Biochemist: The target is ribonuclease VapC from Enterobacterales: MYMFDTNTVSHLFRQHPQVLNVMEKLPPSAVCISSVTEAELLYGVAKRRNKALQSMVEAFLAAVTVYAWDSEAARCYGEMRATMERKGKIMGAIDQLIAAHAQSRGATLVTNDRAFAMVPGLAVEDWTR

The starting nanobody, numbered sequentially, is: QVQLQESGGGLVQAGGSLRLSCAASGRTSNIWNMGWFRKAPGKEREFVAAITRRKGNTYYADSVKGRFAFSRDNAKNTVYLQMNSLKPEDTAVYYCVASHFLITEEFVGSKKLYWGQGTQVTVSS

Backbone model:
């Protein structure tokens, strides 16, 4: 199971060749997003008021599994945030919610943001490389 | 590889209906969406409609919303486009498409789309 962050979805929309090459090997059941990422995509649509973006977001949300950010994600988040703060590691709030969600589901987070490497035990892949 | 076989095109009077079918075969497990594009003489290919394979969600071009309805039969790996209230401007060759990702107007030129051979739809006045 692969969970995409917002940046990876943006690369898909731009038809990044390496991201597309990985995608074409996978069934749609292998890909998910957090409802946090869904919220970011919908914010982008509302902010930009662009029909092309709206169409792509609509089609993407129709095709992939969206998991609600739930109590298991919250438990992982509390432990993750506390551990990272004790180590002096700072992560943006949205990114930390997504990292906790991926970990709570045993998913590999797909992102090109190197900040996620600071999360202990999180499986991370970068499909842009 | 994925192979696509269309059927159901033909000649119909304005206001009439047709039902297009597209059967998919080959490696279909990695197909995310199936859909339809159309090409009228002297025009570029345009997006008509798509259906997501996993969820069965449909989305349509504005020009066909409310008139066309997309459905599927997963047991037969077949999708259907019911076309109602047809207009002369719907006259085109209709191509079934399959994709490992999205089917939208933005992806019409992608080499990652599989295309059927097309079926002619002609709507007379």

Structural biologist: Every structure and outcome here is a computed prediction, with no laboratory measurement behind it.

Biochemist: If we make His100Arg, Leu102Phe and Phe107Gln in CDR3, do we lose affinity?

Structural biologist: Yes, predicted affinity falls steeply. Originally, His100 touches the target's Glu24, Phe107 its Gln15, and Leu102 its hydrophobic Phe13, Met56, Ala59 and Phe60. The variant cannot be placed reliably, so crowding by the larger Phe102 is only a guess.

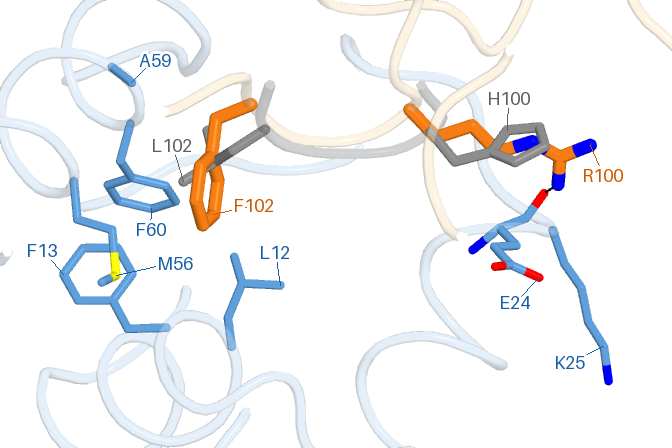
Leu102Phe and His100Arg near target Phe13, Glu24 and Phe60, with old side chains gray, new ones orange and target residues blue. These views use one predicted model apiece and draw its polar contacts as dashes; only those that persist from model to model count as bonds in the text.

Biochemist: How do Lys55Met, Asn57Met, Phe101Tyr and Ser110Thr change affinity?

Structural biologist: They probably lower it greatly, and the docking becomes uncertain. Methionine cannot reproduce the hydrogen bonds from CDR2's Lys55 to the target backbone at Leu61 and Val64. Tyrosine adds a hydroxyl where Phe101 meets the target's nonpolar Leu12, Met23 and Phe60. Either could be costly.

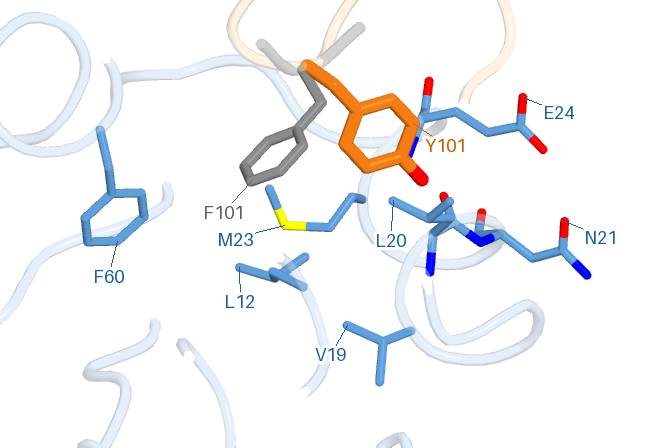
Phe101Tyr, laid onto the earlier design's pose, near target Leu12, Met23 and Phe60.

Biochemist: Which direction does binding move with Trp32Arg, Thr52Arg, Tyr59Trp and Ser110Gly?

Structural biologist: Far downward in the prediction, with no dependable pose. CDR1's Trp32 normally lies against the target's Met23, Pro28, Val31, Ala63 and Val64, while CDR2's Thr52 hydrogen-bonds to the backbone of target Ala62. Two long, charged arginines probably suit these mostly nonpolar surroundings poorly.

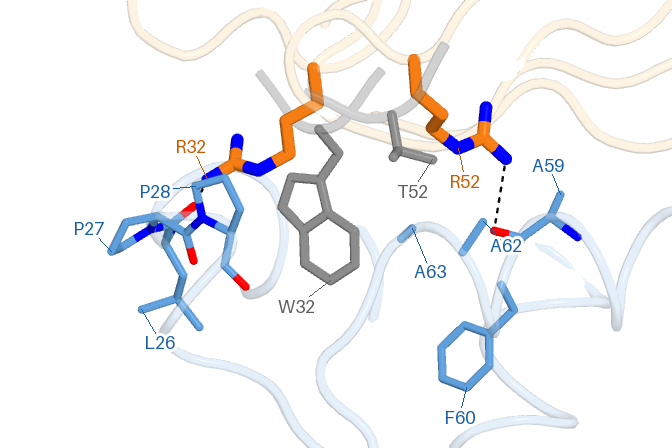
Trp32Arg and Thr52Arg near target Pro28, Ala62 and Ala63.

Biochemist: Do Phe101His, Leu102Asp and Lys112Ser compromise binding relative to the current lead?

Structural biologist: Yes, predicted binding suffers badly, and no convincing complex emerges. Two hydrophobic CDR3 contacts turn polar, and Lys112 gives up its salt bridge to target Glu24. Burying aspartate against the target's Phe60 would probably be especially expensive, since the charge must shed water.

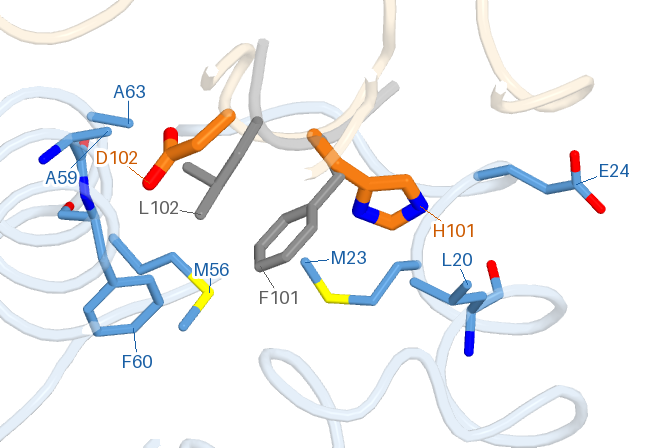
Phe101His and Leu102Asp, laid onto the earlier design's pose, near target Met23, Met56 and Phe60.

Biochemist: Would you expect Arg54Lys, His100Lys and Lys111Pro to help the binder engage?

Structural biologist: No, they should hinder it, so the starting design remains the current lead. Arg54 rests on the target's Pro28 and Ser29, His100 on its Glu24, and Lys111 has no consistent partner. With the new pose uncertain, contacts cannot explain the decline.

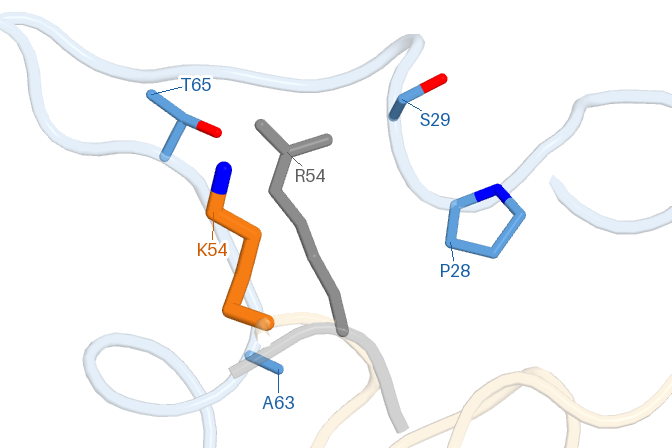
Arg54Lys near target Pro28 and Ser29.

Biochemist: Do Arg54Leu and Glu106Trp help or hurt?

Structural biologist: They help greatly in the prediction, and this becomes the current lead. In CDR2, Leu54 keeps the target's Pro28 and Ser29 and adds its Val64. In CDR3, Trp106 extends from target Ala52 to Lys51 and Ser55. Both replace a charge with hydrophobic surface, which plausibly improves packing, though their contributions cannot be separated.

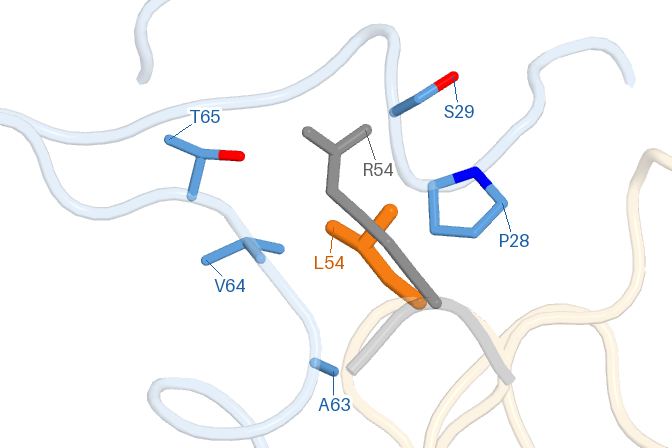
Arg54Leu near target Pro28, Ser29 and Val64.

Biochemist: If we make Asn57Ser and Lys112Leu, do we lose affinity?

Structural biologist: No, we are predicted to gain it, and both carry forward. Lys112 no longer holds a stable contact in the lead, whereas Leu112 settles against the target's Leu20 and Glu24. Ser57 only grazes target Ala62, which asparagine packed against, so the new leucine contact seems the likelier explanation.

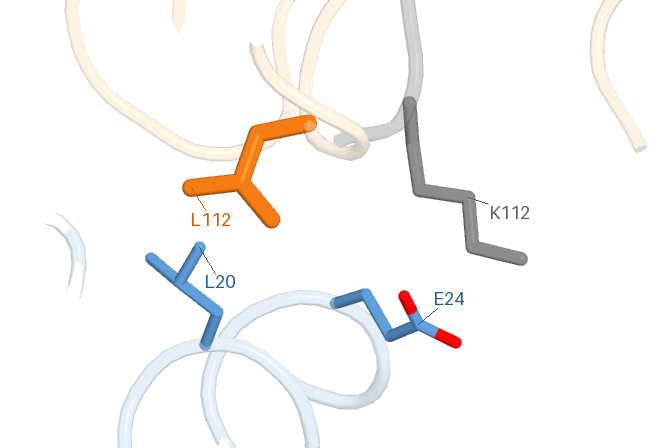
Lys112Leu beside target Leu20 and Glu24.

Biochemist: How do Ser29Asp, His100Gly, Leu102Gly and Trp106Glu change affinity?

Structural biologist: They probably reduce it sharply. Gly100 loses the target's Glu24, and Gly102 its Phe13, Ala59 and Phe60. Glu106 merely brushes the surface tryptophan covered, while binder position 29 stays peripheral. The glycines likely leave gaps and loosen CDR3.

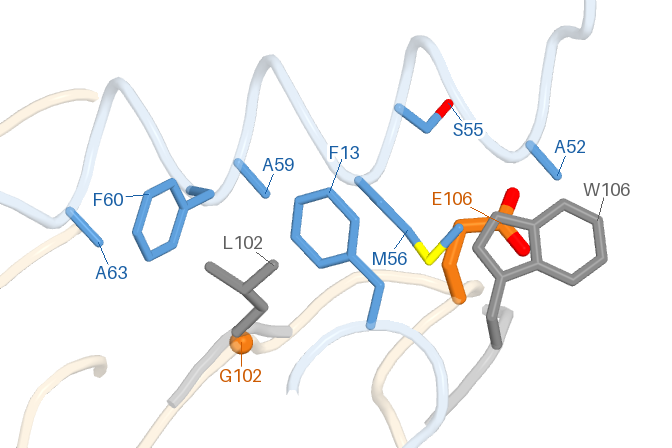
Trp106Glu and Leu102Gly near target Phe13, Ala52, Met56 and Phe60.

Biochemist: Which direction does binding move with Thr52Val and Leu112His?

Structural biologist: Steeply downward, as modelled. Valine matches threonine's shape and still touches the target's Ala62 and Ala63, but lacks the hydroxyl for the backbone hydrogen bond. His112 gains a hydrogen bond to target Glu24 but loses Leu20. That new bond apparently fails to offset the losses.

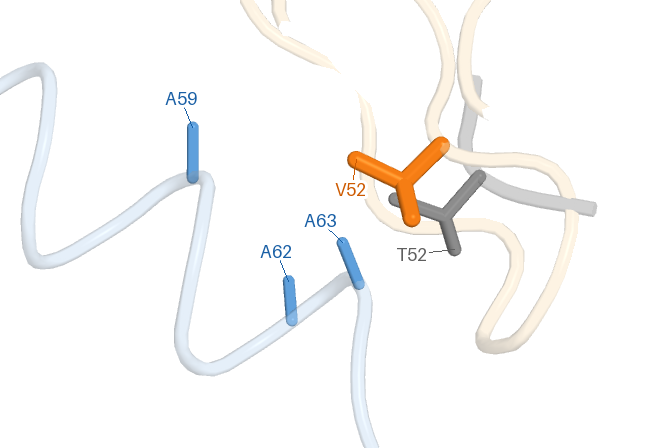
Thr52Val beside target Ala62 and Ala63.

Biochemist: Do Leu102Ile, Thr104Val and Trp106Glu compromise binding relative to the current lead?

Structural biologist: No, they are a predicted improvement, and all carry forward. Ile102 keeps the target's Phe13, Ala59 and Phe60 and adds Met56, which Val104 touches as threonine did. Glu106 retains only target Ala52, giving up Met56 and a backbone hydrogen bond to Gln15. Branched hydrophobic side chains may suit this helical face, and tryptophan at 106 appears dispensable.

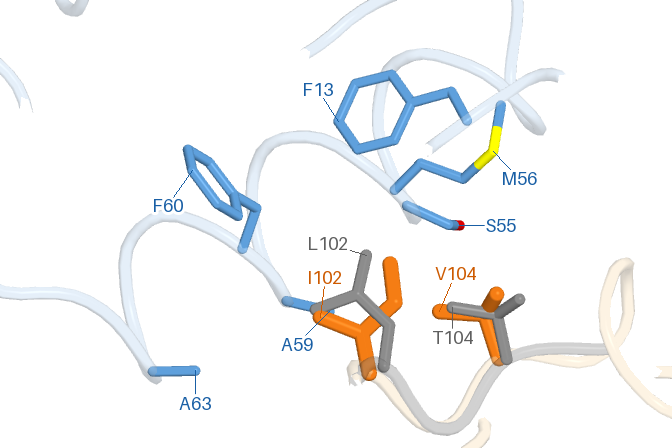
Leu102Ile and Thr104Val near target Phe13, Met56 and Phe60.

Biochemist: Would you expect Thr52Pro and Phe107Gln to help engagement?

Structural biologist: No, they should hinder it severely, and the pose becomes unreliable. Proline cannot supply Thr52's hydrogen bond, and glutamine removes a ring that now lies against the target's Phe13, Gln15 and Met56. Both losses may matter.

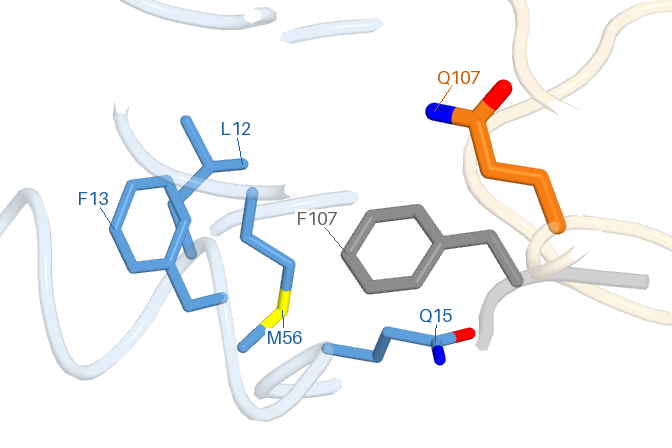
Phe107Gln near target Phe13, Gln15 and Met56.

Biochemist: Do Trp32Ile and Tyr59Phe help or hurt?

Structural biologist: They hurt predicted binding considerably. Where Trp32 spans the target's Met23, Pro28, Val31 and Ala63, isoleucine reaches only Pro28. Phe59 actually broadens its contact from target Ala59 to Glu58 and Ala62. I infer that position 32 needs size as well as hydrophobicity.

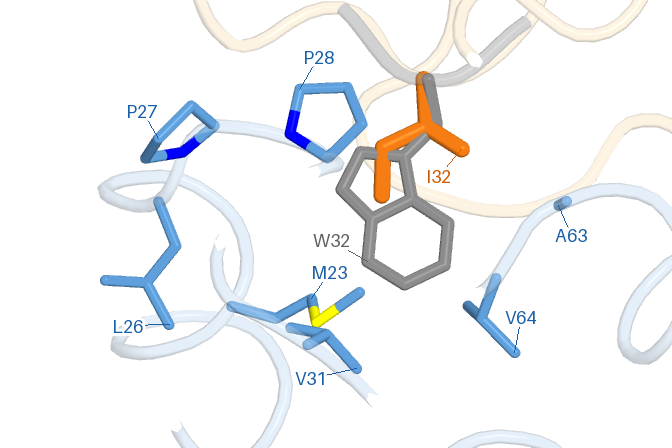
Trp32Ile near target Met23, Pro28, Val31 and Ala63.

Biochemist: If we make Arg53Met, Phe107His, Gly109Asn and Lys111Pro, do we lose affinity?

Structural biologist: No, computed affinity rises, making this the current lead. His107 preserves phenylalanine's packing and adds a hydrogen bond to the backbone of target Phe13, plausibly because its ring is both flat and polar. Pro111 keeps target Leu20 but loses lysine's hydrogen bond to Asn21. Binder positions 53 and 109 make no lasting contact before or after.

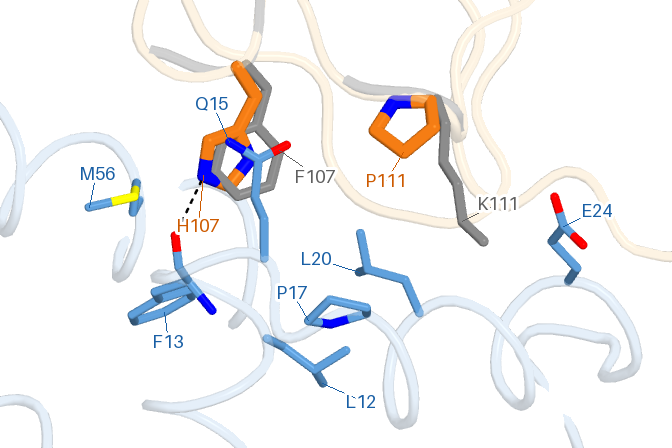
Phe107His and Lys111Pro near target Phe13, Gln15, Leu20 and Met56.

Biochemist: How do Ile31Ala and Leu54Ile change affinity?

Structural biologist: They probably lower it. Binder position 31 still only skims target Pro28, and Ile54 meets Pro28 and Ser29 just as leucine does. Elsewhere, binder Ser110 loses a hydrogen bond to Gln15 and Tyr114 gains one to Glu24. These contacts offer no clear explanation.

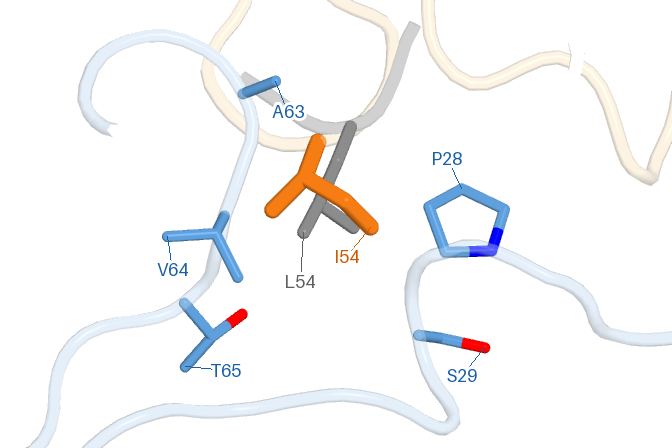
Leu54Ile near target Pro28 and Ser29.

Biochemist: Which direction does binding move with Thr52Pro, Leu54Val and Tyr59Lys?

Structural biologist: Downward, by prediction. Pro52 loses the hydrogen bond to target Ala62, the shorter Val54 loses Ser29, and binder Lys55 lets go of the Leu61 backbone. Lys59 trades packing on target Ala59 for a salt bridge to Glu58, which seemingly cannot make up for CDR2's looser hold.

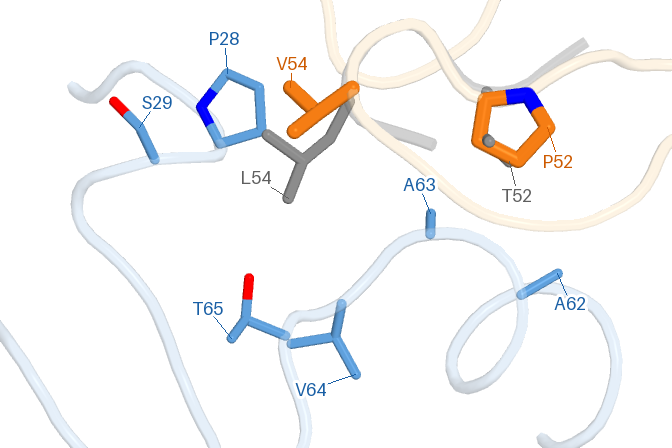
Leu54Val and Thr52Pro near target Pro28, Ser29, Ala62 and Ala63.

Biochemist: Do Asn30Gln, Leu54Gln, Phe101Trp and Ser110Met compromise binding relative to the current lead?

Structural biologist: Yes, predicted binding weakens. Gln30 loses asparagine's hydrogen bonds to the target backbone at Glu24 and Lys25, and Met110 swaps a hydrogen bond to Gln15 for packing on Met56. Gln54 gains hydrogen bonds to the target's Ser29 and Thr65. Trp101 keeps phenylalanine's partners, but its bulk may disturb neighboring Ile102, which loses target Phe13.

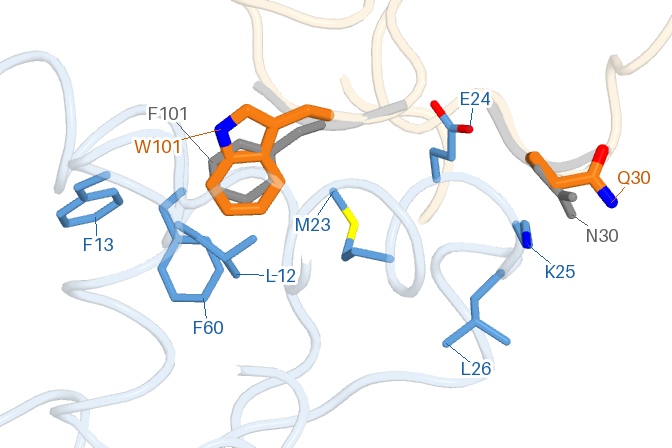
Phe101Trp and Asn30Gln near target Leu12, Phe13, Glu24, Lys25 and Phe60.

Biochemist: Which design comes out best overall?

Structural biologist: The one combining Arg53Met, Arg54Leu, Asn57Ser, Leu102Ile, Thr104Val, Phe107His, Gly109Asn, Lys111Pro and Lys112Leu, with position 106 back at glutamate. It has a confidently modelled interface and is predicted to bind far better than the start.

Its sequence is: QVQLQESGGGLVQAGGSLRLSCAASGRTSNIWNMGWFRKAPGKEREFVAAITMLKGSTYYADSVKGRFAFSRDNAKNTVYLQMNSLKPEDTAVYYCVASHFIIVEEHVNSPLLYWGQGTQVTVSS

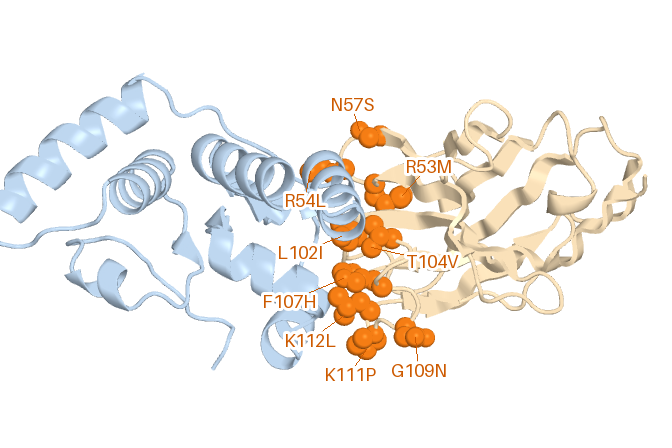
The final complex, with the target pale blue, the binder pale orange and side chains that differ from the start as orange spheres.

Biochemist: So what does this target want from a binder?

Structural biologist: The predictions favor well-fitted hydrophobic side chains over its largely helical patch of Leu12, Phe13, Met23, Pro28, Met56, Ala59, Phe60 and Ala63. On the binder, that means a broad tryptophan at 32, phenylalanine at 101 and a branched aliphatic residue at 102. Around these, the best design has leucine at 54 against target Pro28, valine at 104 against Met56 and leucine at 112 against Leu20.

They also favor hydrogen bonds to the target's backbone: from binder Asn30 to Glu24 and Lys25, Thr52 to Ala62, Lys55 to Leu61 and Val64, and His107 to Phe13.

The changes to avoid appear to be charges or glycines in the hydrophobic center, a smaller residue at 32, and loss of the hydroxyl at 52. New polar contacts at the rim do not rescue variants that give up packing or backbone bonds. Because substitutions always come in groups, each of these preferences remains an inference.